Nanobody design against a Burkholderiaceae plasmid stabilization protein

The target is a plasmid stabilization protein from Burkholderiaceae, or possibly one domain of it. The site combines a strand near its N-terminus with neighbouring helices. Every structure and binding outcome here is a computer prediction, not a measurement.

Target sequence: MIVRLSDLAIAELEAIADYIARDNPRRVMTFVREIRDKCVSLAEMPFAFPLVPRFERHGVRHRVYGNYQIFYRIVGDPPTQIDVLHVLHGARDYAAVLF

Starting nanobody: QVQLVESGGGVVQTGDSLMLSCTVSGHTSSIKASGWFRQTPRKQREFVAAISSGSDMVIYGNSVKGRFTVSRDNAKNMVYLRMNSLKPEDTAVYFCAVSRKDILRFPKPEFVDYWGQGTQVTVSS

Computed backbone of the complex, before any changes:
């Protein structure tokens, strides 16, 4: 099963990494590894995490990891691909970003 | 040291398909990500696509998603880019690239460790 990161998710990850790097460059390496691992593992358990409230008909799910949320969608029936749509800090209003 | 040799470039027409290949040789055991960039004159290299070495994680640039597919054959040390529905805007020199860093860092060219020499793709209207 393929895991695809969107251009928006990549841009969001780069912005978070740049912010972290200002004060803690070693944390950047562990942050990137942790998020990659959480994205890759979605292929093993695509339905394990809940649909986002108010976006259920769009099929968008979210996985909370620390202070971050990974928003994704499952492609195919049976599943063939995971699309990671966004990676956001948990306090952000994701409704404005998901549209 | 790692050497990258691209092949498969050429002149095609709008709507055509083309497959680029990249042979990766040398000290390849530390490579974590492989992929493709492209460049037109007077512009910086644009990220096209990346694939992880150990998992099936892929990333595509916004301008090529849905049209291009990156793949690899680890047994042959090959990286591929299949380009479908080609447009004149896809005209560029295409560079194979590899990195010892995480695939999530690959889209920024400063995190690429080795570059190929490039192969020209020209899409006629």
């Amino acid at each position: 099963m393929i895991v695809r990161l969107s251009d928006l998710a990549i841009a969001e990850l780069e912005a978070i990494a740049d912010y972290i790097a200002r004060d803690n460059p070693r944390r950047v390496m562990t942050f990137v590894r942790e998020i990659r691992d959480k994205c890759v593992s979605l292929a093993e358990m695509p339905f394990a995490f809940p649909l986002v409230p108010r976006f259920e008909r769009h099929g968008v799910r979210h996985r909370v990891y620390g202070n971050y949320q990974i928003f994704y969608r499952i492609v195919g029936d049976p599943p063939t691909q995971i699309d990671v749509l966004h990676v956001l800090h948990g306090a952000r209003d994701y409704a404005a970003v998901l549209f | 040291q790692v050497q990258l040799v691209e092949s498969g470039g050429g002149v095609v027409q709008t709507g055509d398909s083309l497959m680029l290949s990249c042979t990766v040789s040398g000290h390849t055991s530390s490579i974590k990500a492989s992929g493709w960039f492209r460049q037109t004159p007077r512009k910086q290299r644009e990220f096209v696509a990346a694939i992880s070495s150990g998992s099936d994680m892929v990333i595509y640039g916004n301008s090529v998603k849905g049209r291009f597919t990156v793949s690899r054959d680890n047994a042959k040390n090959m990286v591929y880019l299949r380009m479908n529905s080609l447009k004149p805007e896809d005209t560029a020199v295409y560079f194979c690239a590899v990195s010892r860093k995480d695939i999530l860092r690959f889209p920024k060219p400063e995190f690429v460790d080795y570059w190929g020499q490039g192969t020209q793709v020209t899409v006629s209207s």

The target's strand runs from I2 to L5, and its helices present D7, I10, L13, E14, D18 and a stretch from M29 to V40. Numbering is sequential along each chain rather than by an antibody scheme. Every swap is made in the nanobody and judged against the reference, the best design so far.

1. Does R105L hurt the nanobody's binding? No, it is predicted to help. The CDR3 arginine rests against target V32, while leucine covers both V32 and M29, greasy residues that probably prefer an uncharged partner. Elsewhere, nanobody K108 gains a salt bridge to target D18 and I59 reaches target L5, while V58 and L104 let go of target I2 and L5 respectively. This design becomes the reference.

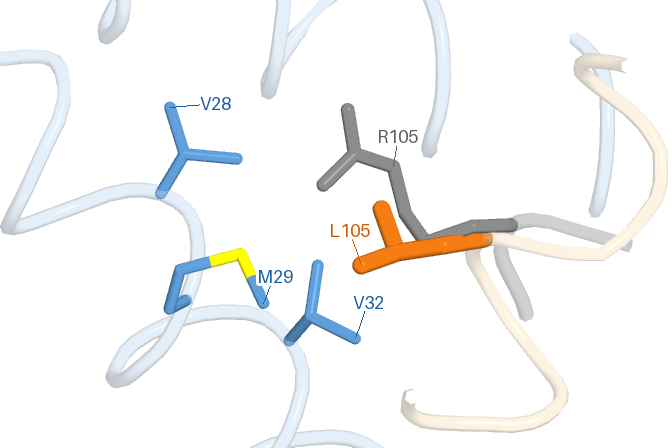
R105L beside target V28, M29 and V32, with the old side chain gray, the new one orange and the target's residues blue. These views use one predicted model apiece and draw its polar contacts as dashes; only those that persist from model to model count as bonds in the text.

2. Does I59T make a better, worse or equivalent binder? A far worse one, by prediction. The CDR2 isoleucine lies against target L5 and I10, but with threonine no reliable bound arrangement emerges. Threonine is shorter and carries a hydroxyl, likely a poor match for these hydrocarbon side chains.

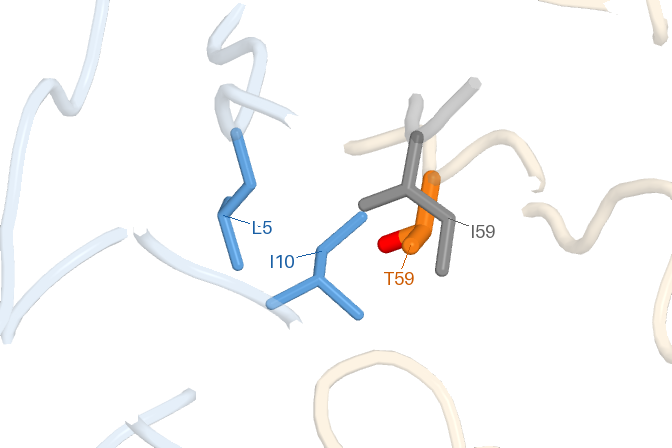
I59T with target L5 and I10.

3. Is L104Q harmful or helpful? Very harmful, the prediction suggests. This CDR3 leucine nestles among target L13, V32, I35 and R36, and the glutamine design cannot be placed with confidence. Burying a polar amide in such oily surroundings is probably costly.

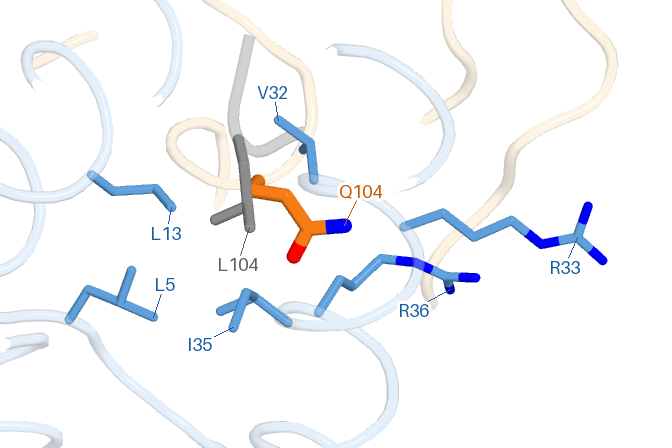
L104Q among target L5, L13, V32, R33, I35 and R36.

4. How does M57V alter the way the nanobody recognises the target? Predicted recognition improves. The CDR2 methionine presses against target L5, R36 and V40, whereas valine only grazes V3, L5 and V40. Meanwhile, nanobody V58 regains target I2 and L104 regains target L5. A compact nonpolar residue may let its neighbours settle, and valine's branching suits an extended backbone. The reference now carries R105L and M57V.

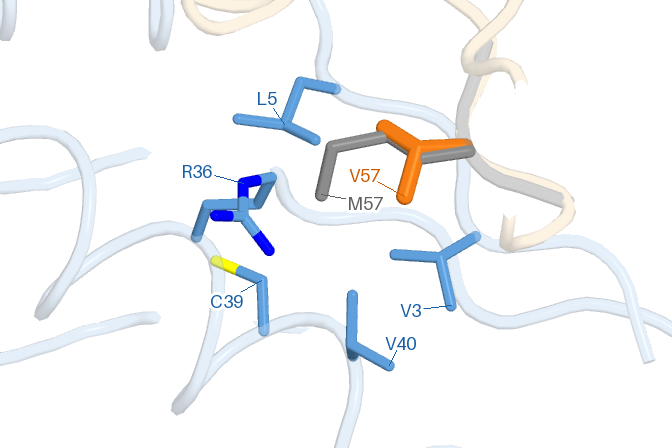
M57V near target V3, L5, R36, C39 and V40.

5. Does L104W hurt binding? Yes, severely, according to the prediction. In the current reference, leucine fits between target L5, V32, I35 and R36; tryptophan yields no dependable complex. Its double ring is largely hydrophobic but probably too bulky for the space.

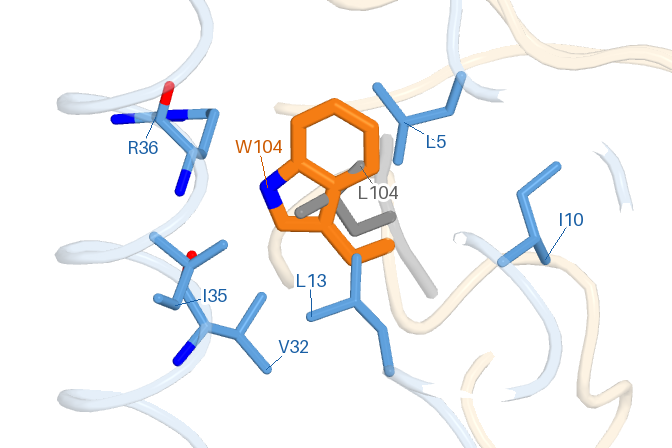
L104W among target L5, I10, L13, V32, I35 and R36.

6. Is the I103Q design better, worse or equivalent? It is predicted to be far worse. The CDR3 isoleucine only brushes target R36, yet glutamine leaves the binding position uncertain. So light a contact does not explain the loss. Isoleucine may instead support the shape of the loop.

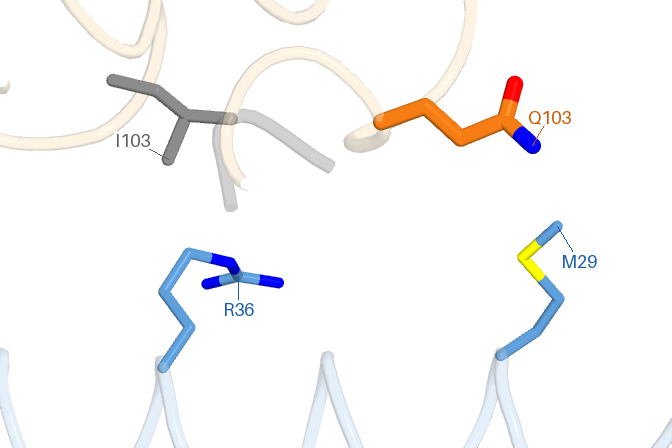
I103Q laid onto the earlier design's pose, with target M29 and R36.

7. Does V57T harm or help? It appears to do great harm to modelled binding. Valine sits lightly against target V3, L5 and V40, and the threonine design finds no convincing fit. The two are nearly the same shape, and the nonpolar methionine also permits a complex, so the new hydroxyl is the likely problem.

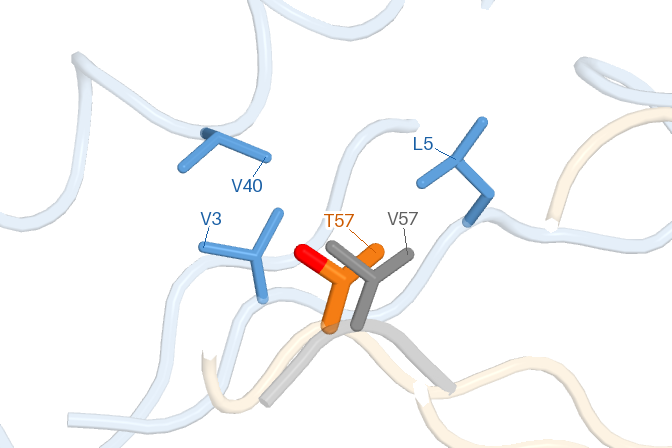
V57T near target V3, L5 and V40.

8. What does V58Y do to recognition of the target? Predicted recognition worsens. The CDR2 valine lies against target I2 and R4 while its backbone hydrogen-bonds to target V3 and L5. Tyrosine keeps those bonds and the I2 contact but loses R4, although nanobody P107 picks up target I10. The large ring seems to sit less well along the strand.

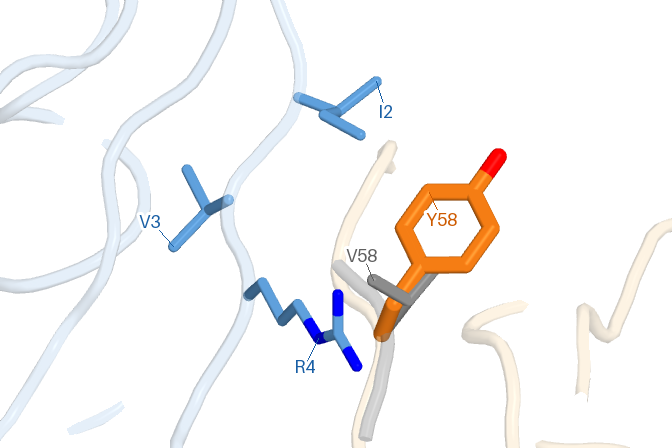
V58Y beside target I2, V3 and R4.

9. Does K108S hurt binding? Yes, a large loss is predicted. The CDR3 lysine runs along target E14 and forms a salt bridge with D18, while serine only skims E14. This acidic patch probably needs the reach and positive charge that serine lacks.

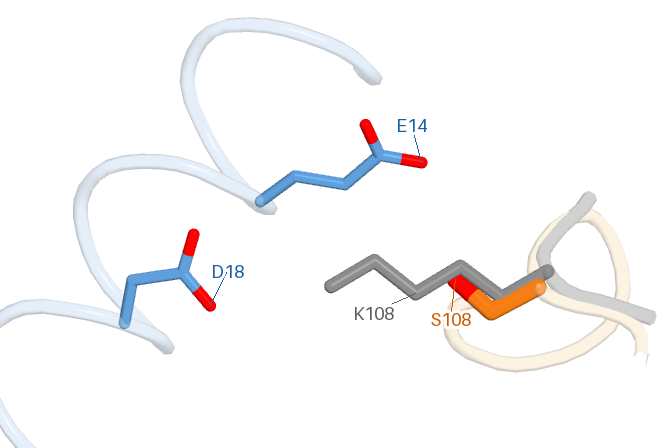
K108S with target E14 and D18.

10. Where does I59G leave the binder: better, worse or equivalent? Far worse, as computed. Glycine removes the side chain that meets target L5 and I10, and no trustworthy complex results. Together with the threonine design, this suggests a need for a substantial nonpolar side chain.

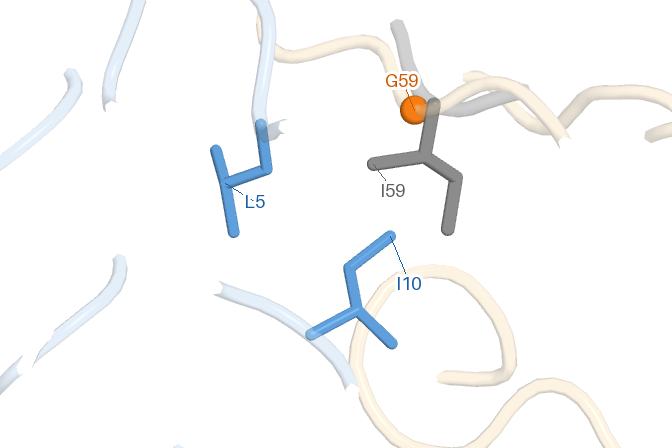
I59G with target L5 and I10.

11. Is D102F harmful or helpful? It is expected to be very harmful to binding. The CDR3 aspartate touches target V32 and R36 and makes a salt bridge with that arginine. With phenylalanine, the nanobody's placement is unresolved. The ring cannot pair with a charge as aspartate does, and it may also crowd the site.

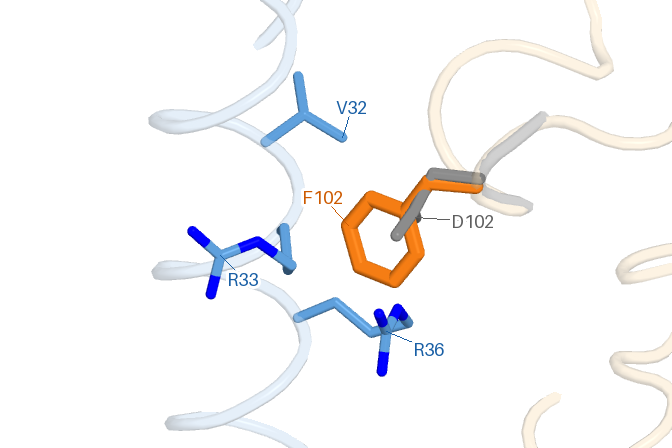
D102F laid onto the earlier design's pose, with target V32, R33 and R36.

12. How does L104F change recognition? Modelled recognition deteriorates sharply. Leucine's contacts with target L5, V32, I35 and R36 give way to a complex too uncertain to read. With glutamine and both aromatics faring badly, the pocket appears to select for leucine's size and shape as well as its greasiness.

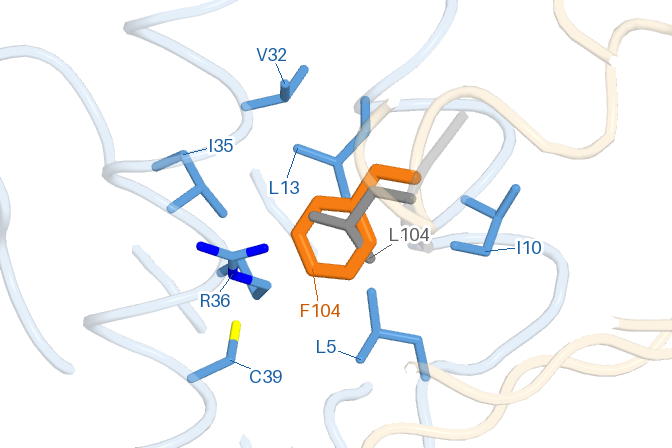
L104F among target L5, I10, L13, V32, I35, R36 and C39.

13. Does D102I hurt binding? Yes, badly, in the prediction. Isoleucine could in principle suit target V32, but it cannot keep aspartate's salt bridge to target R36, and no clear binding mode appears. It is smaller than phenylalanine, so the missing charge is the likelier common cause.

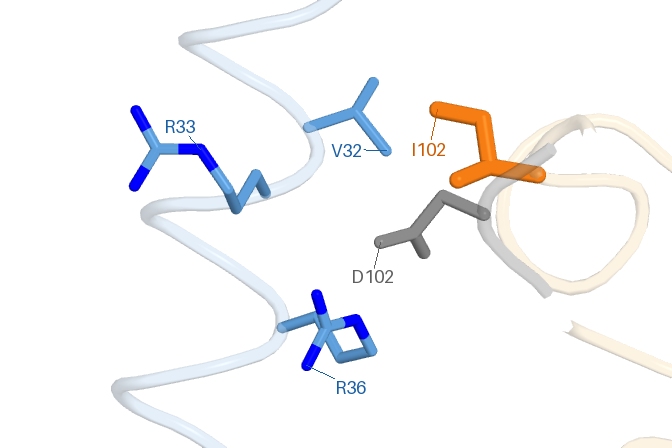
D102I laid onto the earlier design's pose, with target V32, R33 and R36.

14. Does D56E give a better, worse or equivalent binder? A better one is predicted. Both residues hold CDR2 to target V3 through a backbone hydrogen bond, but aspartate leans on target I2 and glutamate on V40. Nanobody S55 gives up its own contact with target V40, and P107 gains target I10. The charge is unchanged, so the extra length may be what helps. D56E joins the reference.

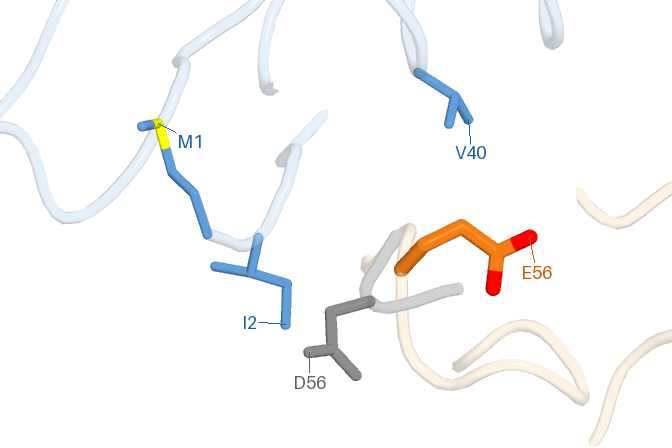
D56E near target M1, I2 and V40.

15. Is R100V harmful or helpful? Neither, apparently: predicted binding is about the same. Neither arginine nor valine at this CDR3 position keeps steady contact with the target, which may be why so different a side chain is tolerated. The swap is not carried forward.

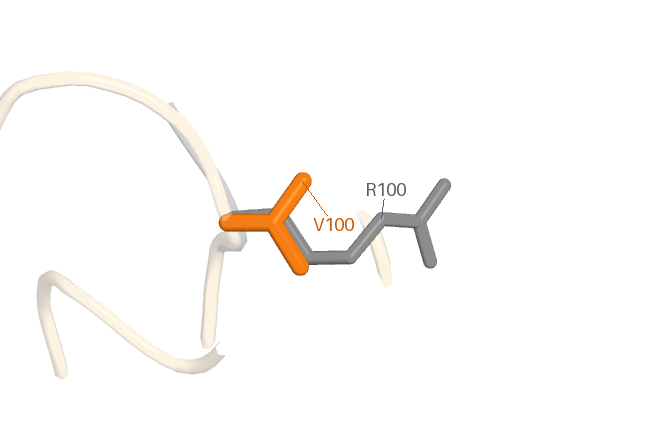
R100V, with no target residue close enough to be drawn.

16. How does L105F affect the way the nanobody recognises the target? Predicted recognition becomes much worse. Phenylalanine meets target M29 and V32 just as leucine does, but the rest of CDR3 changes. Nanobody L104 trades target I35 for L13, P107 loses target I10, and K108 loses its salt bridge to target D18. The rigid ring may push the loop out of position.

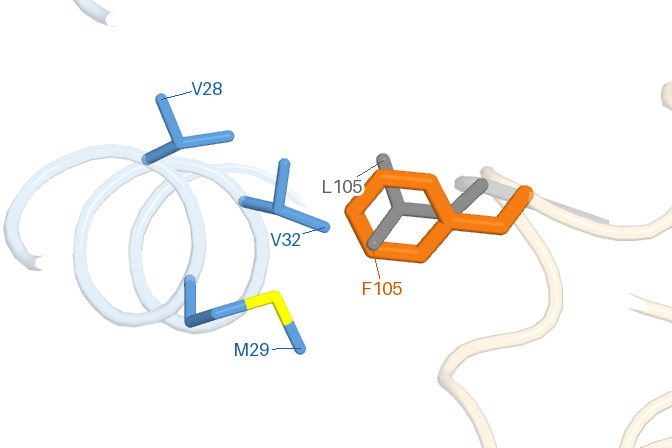
L105F beside target V28, M29 and V32.

The best design overall combines R105L, M57V and D56E, and is predicted to bind far better than the start, with a confidently modelled interface.

Final nanobody: QVQLVESGGGVVQTGDSLMLSCTVSGHTSSIKASGWFRQTPRKQREFVAAISSGSEVVIYGNSVKGRFTVSRDNAKNMVYLRMNSLKPEDTAVYFCAVSRKDILLFPKPEFVDYWGQGTQVTVSS

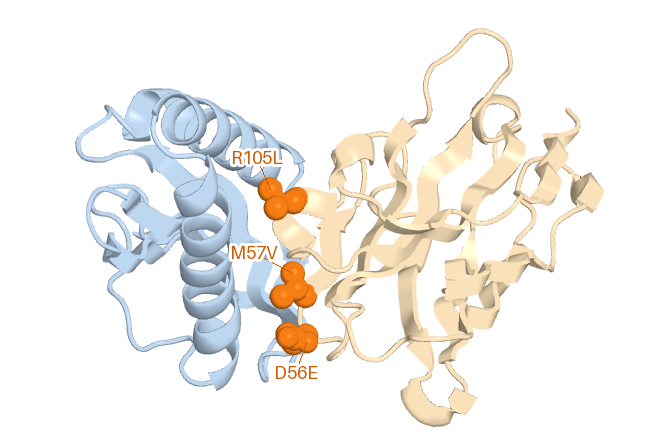
The whole final complex, with the target pale blue, the nanobody pale orange and the side chains that differ from the start as orange spheres.

What does this target want from a binder? Along its strand, the predictions favor a CDR2 that pairs backbone to backbone with target V3 and L5, through nanobody positions 56 and 58. They prefer glutamate to aspartate at 56, compact valines at 57 and 58, and isoleucine at 59 against target I10. In the framework, Y60 meets target R4, N62 meets target D7 and K65 forms a salt bridge with D7, though no swap tests these.

Across the helices, the predictions favor branched aliphatic side chains flanked by matched charges. Nanobody L104 fills the pocket of target L5, V32, I35 and R36, L105 covers target M29 and V32, and I103 is worth keeping despite its light contact. Nanobody D102 pairs with target R36, and K108 with target D18. The changes to avoid, on these predictions, are aromatic rings at 58, 102, 104 or 105, polar replacements at 57, 59, 103 or 104, glycine at 59, and loss of the charge at 102 or 108.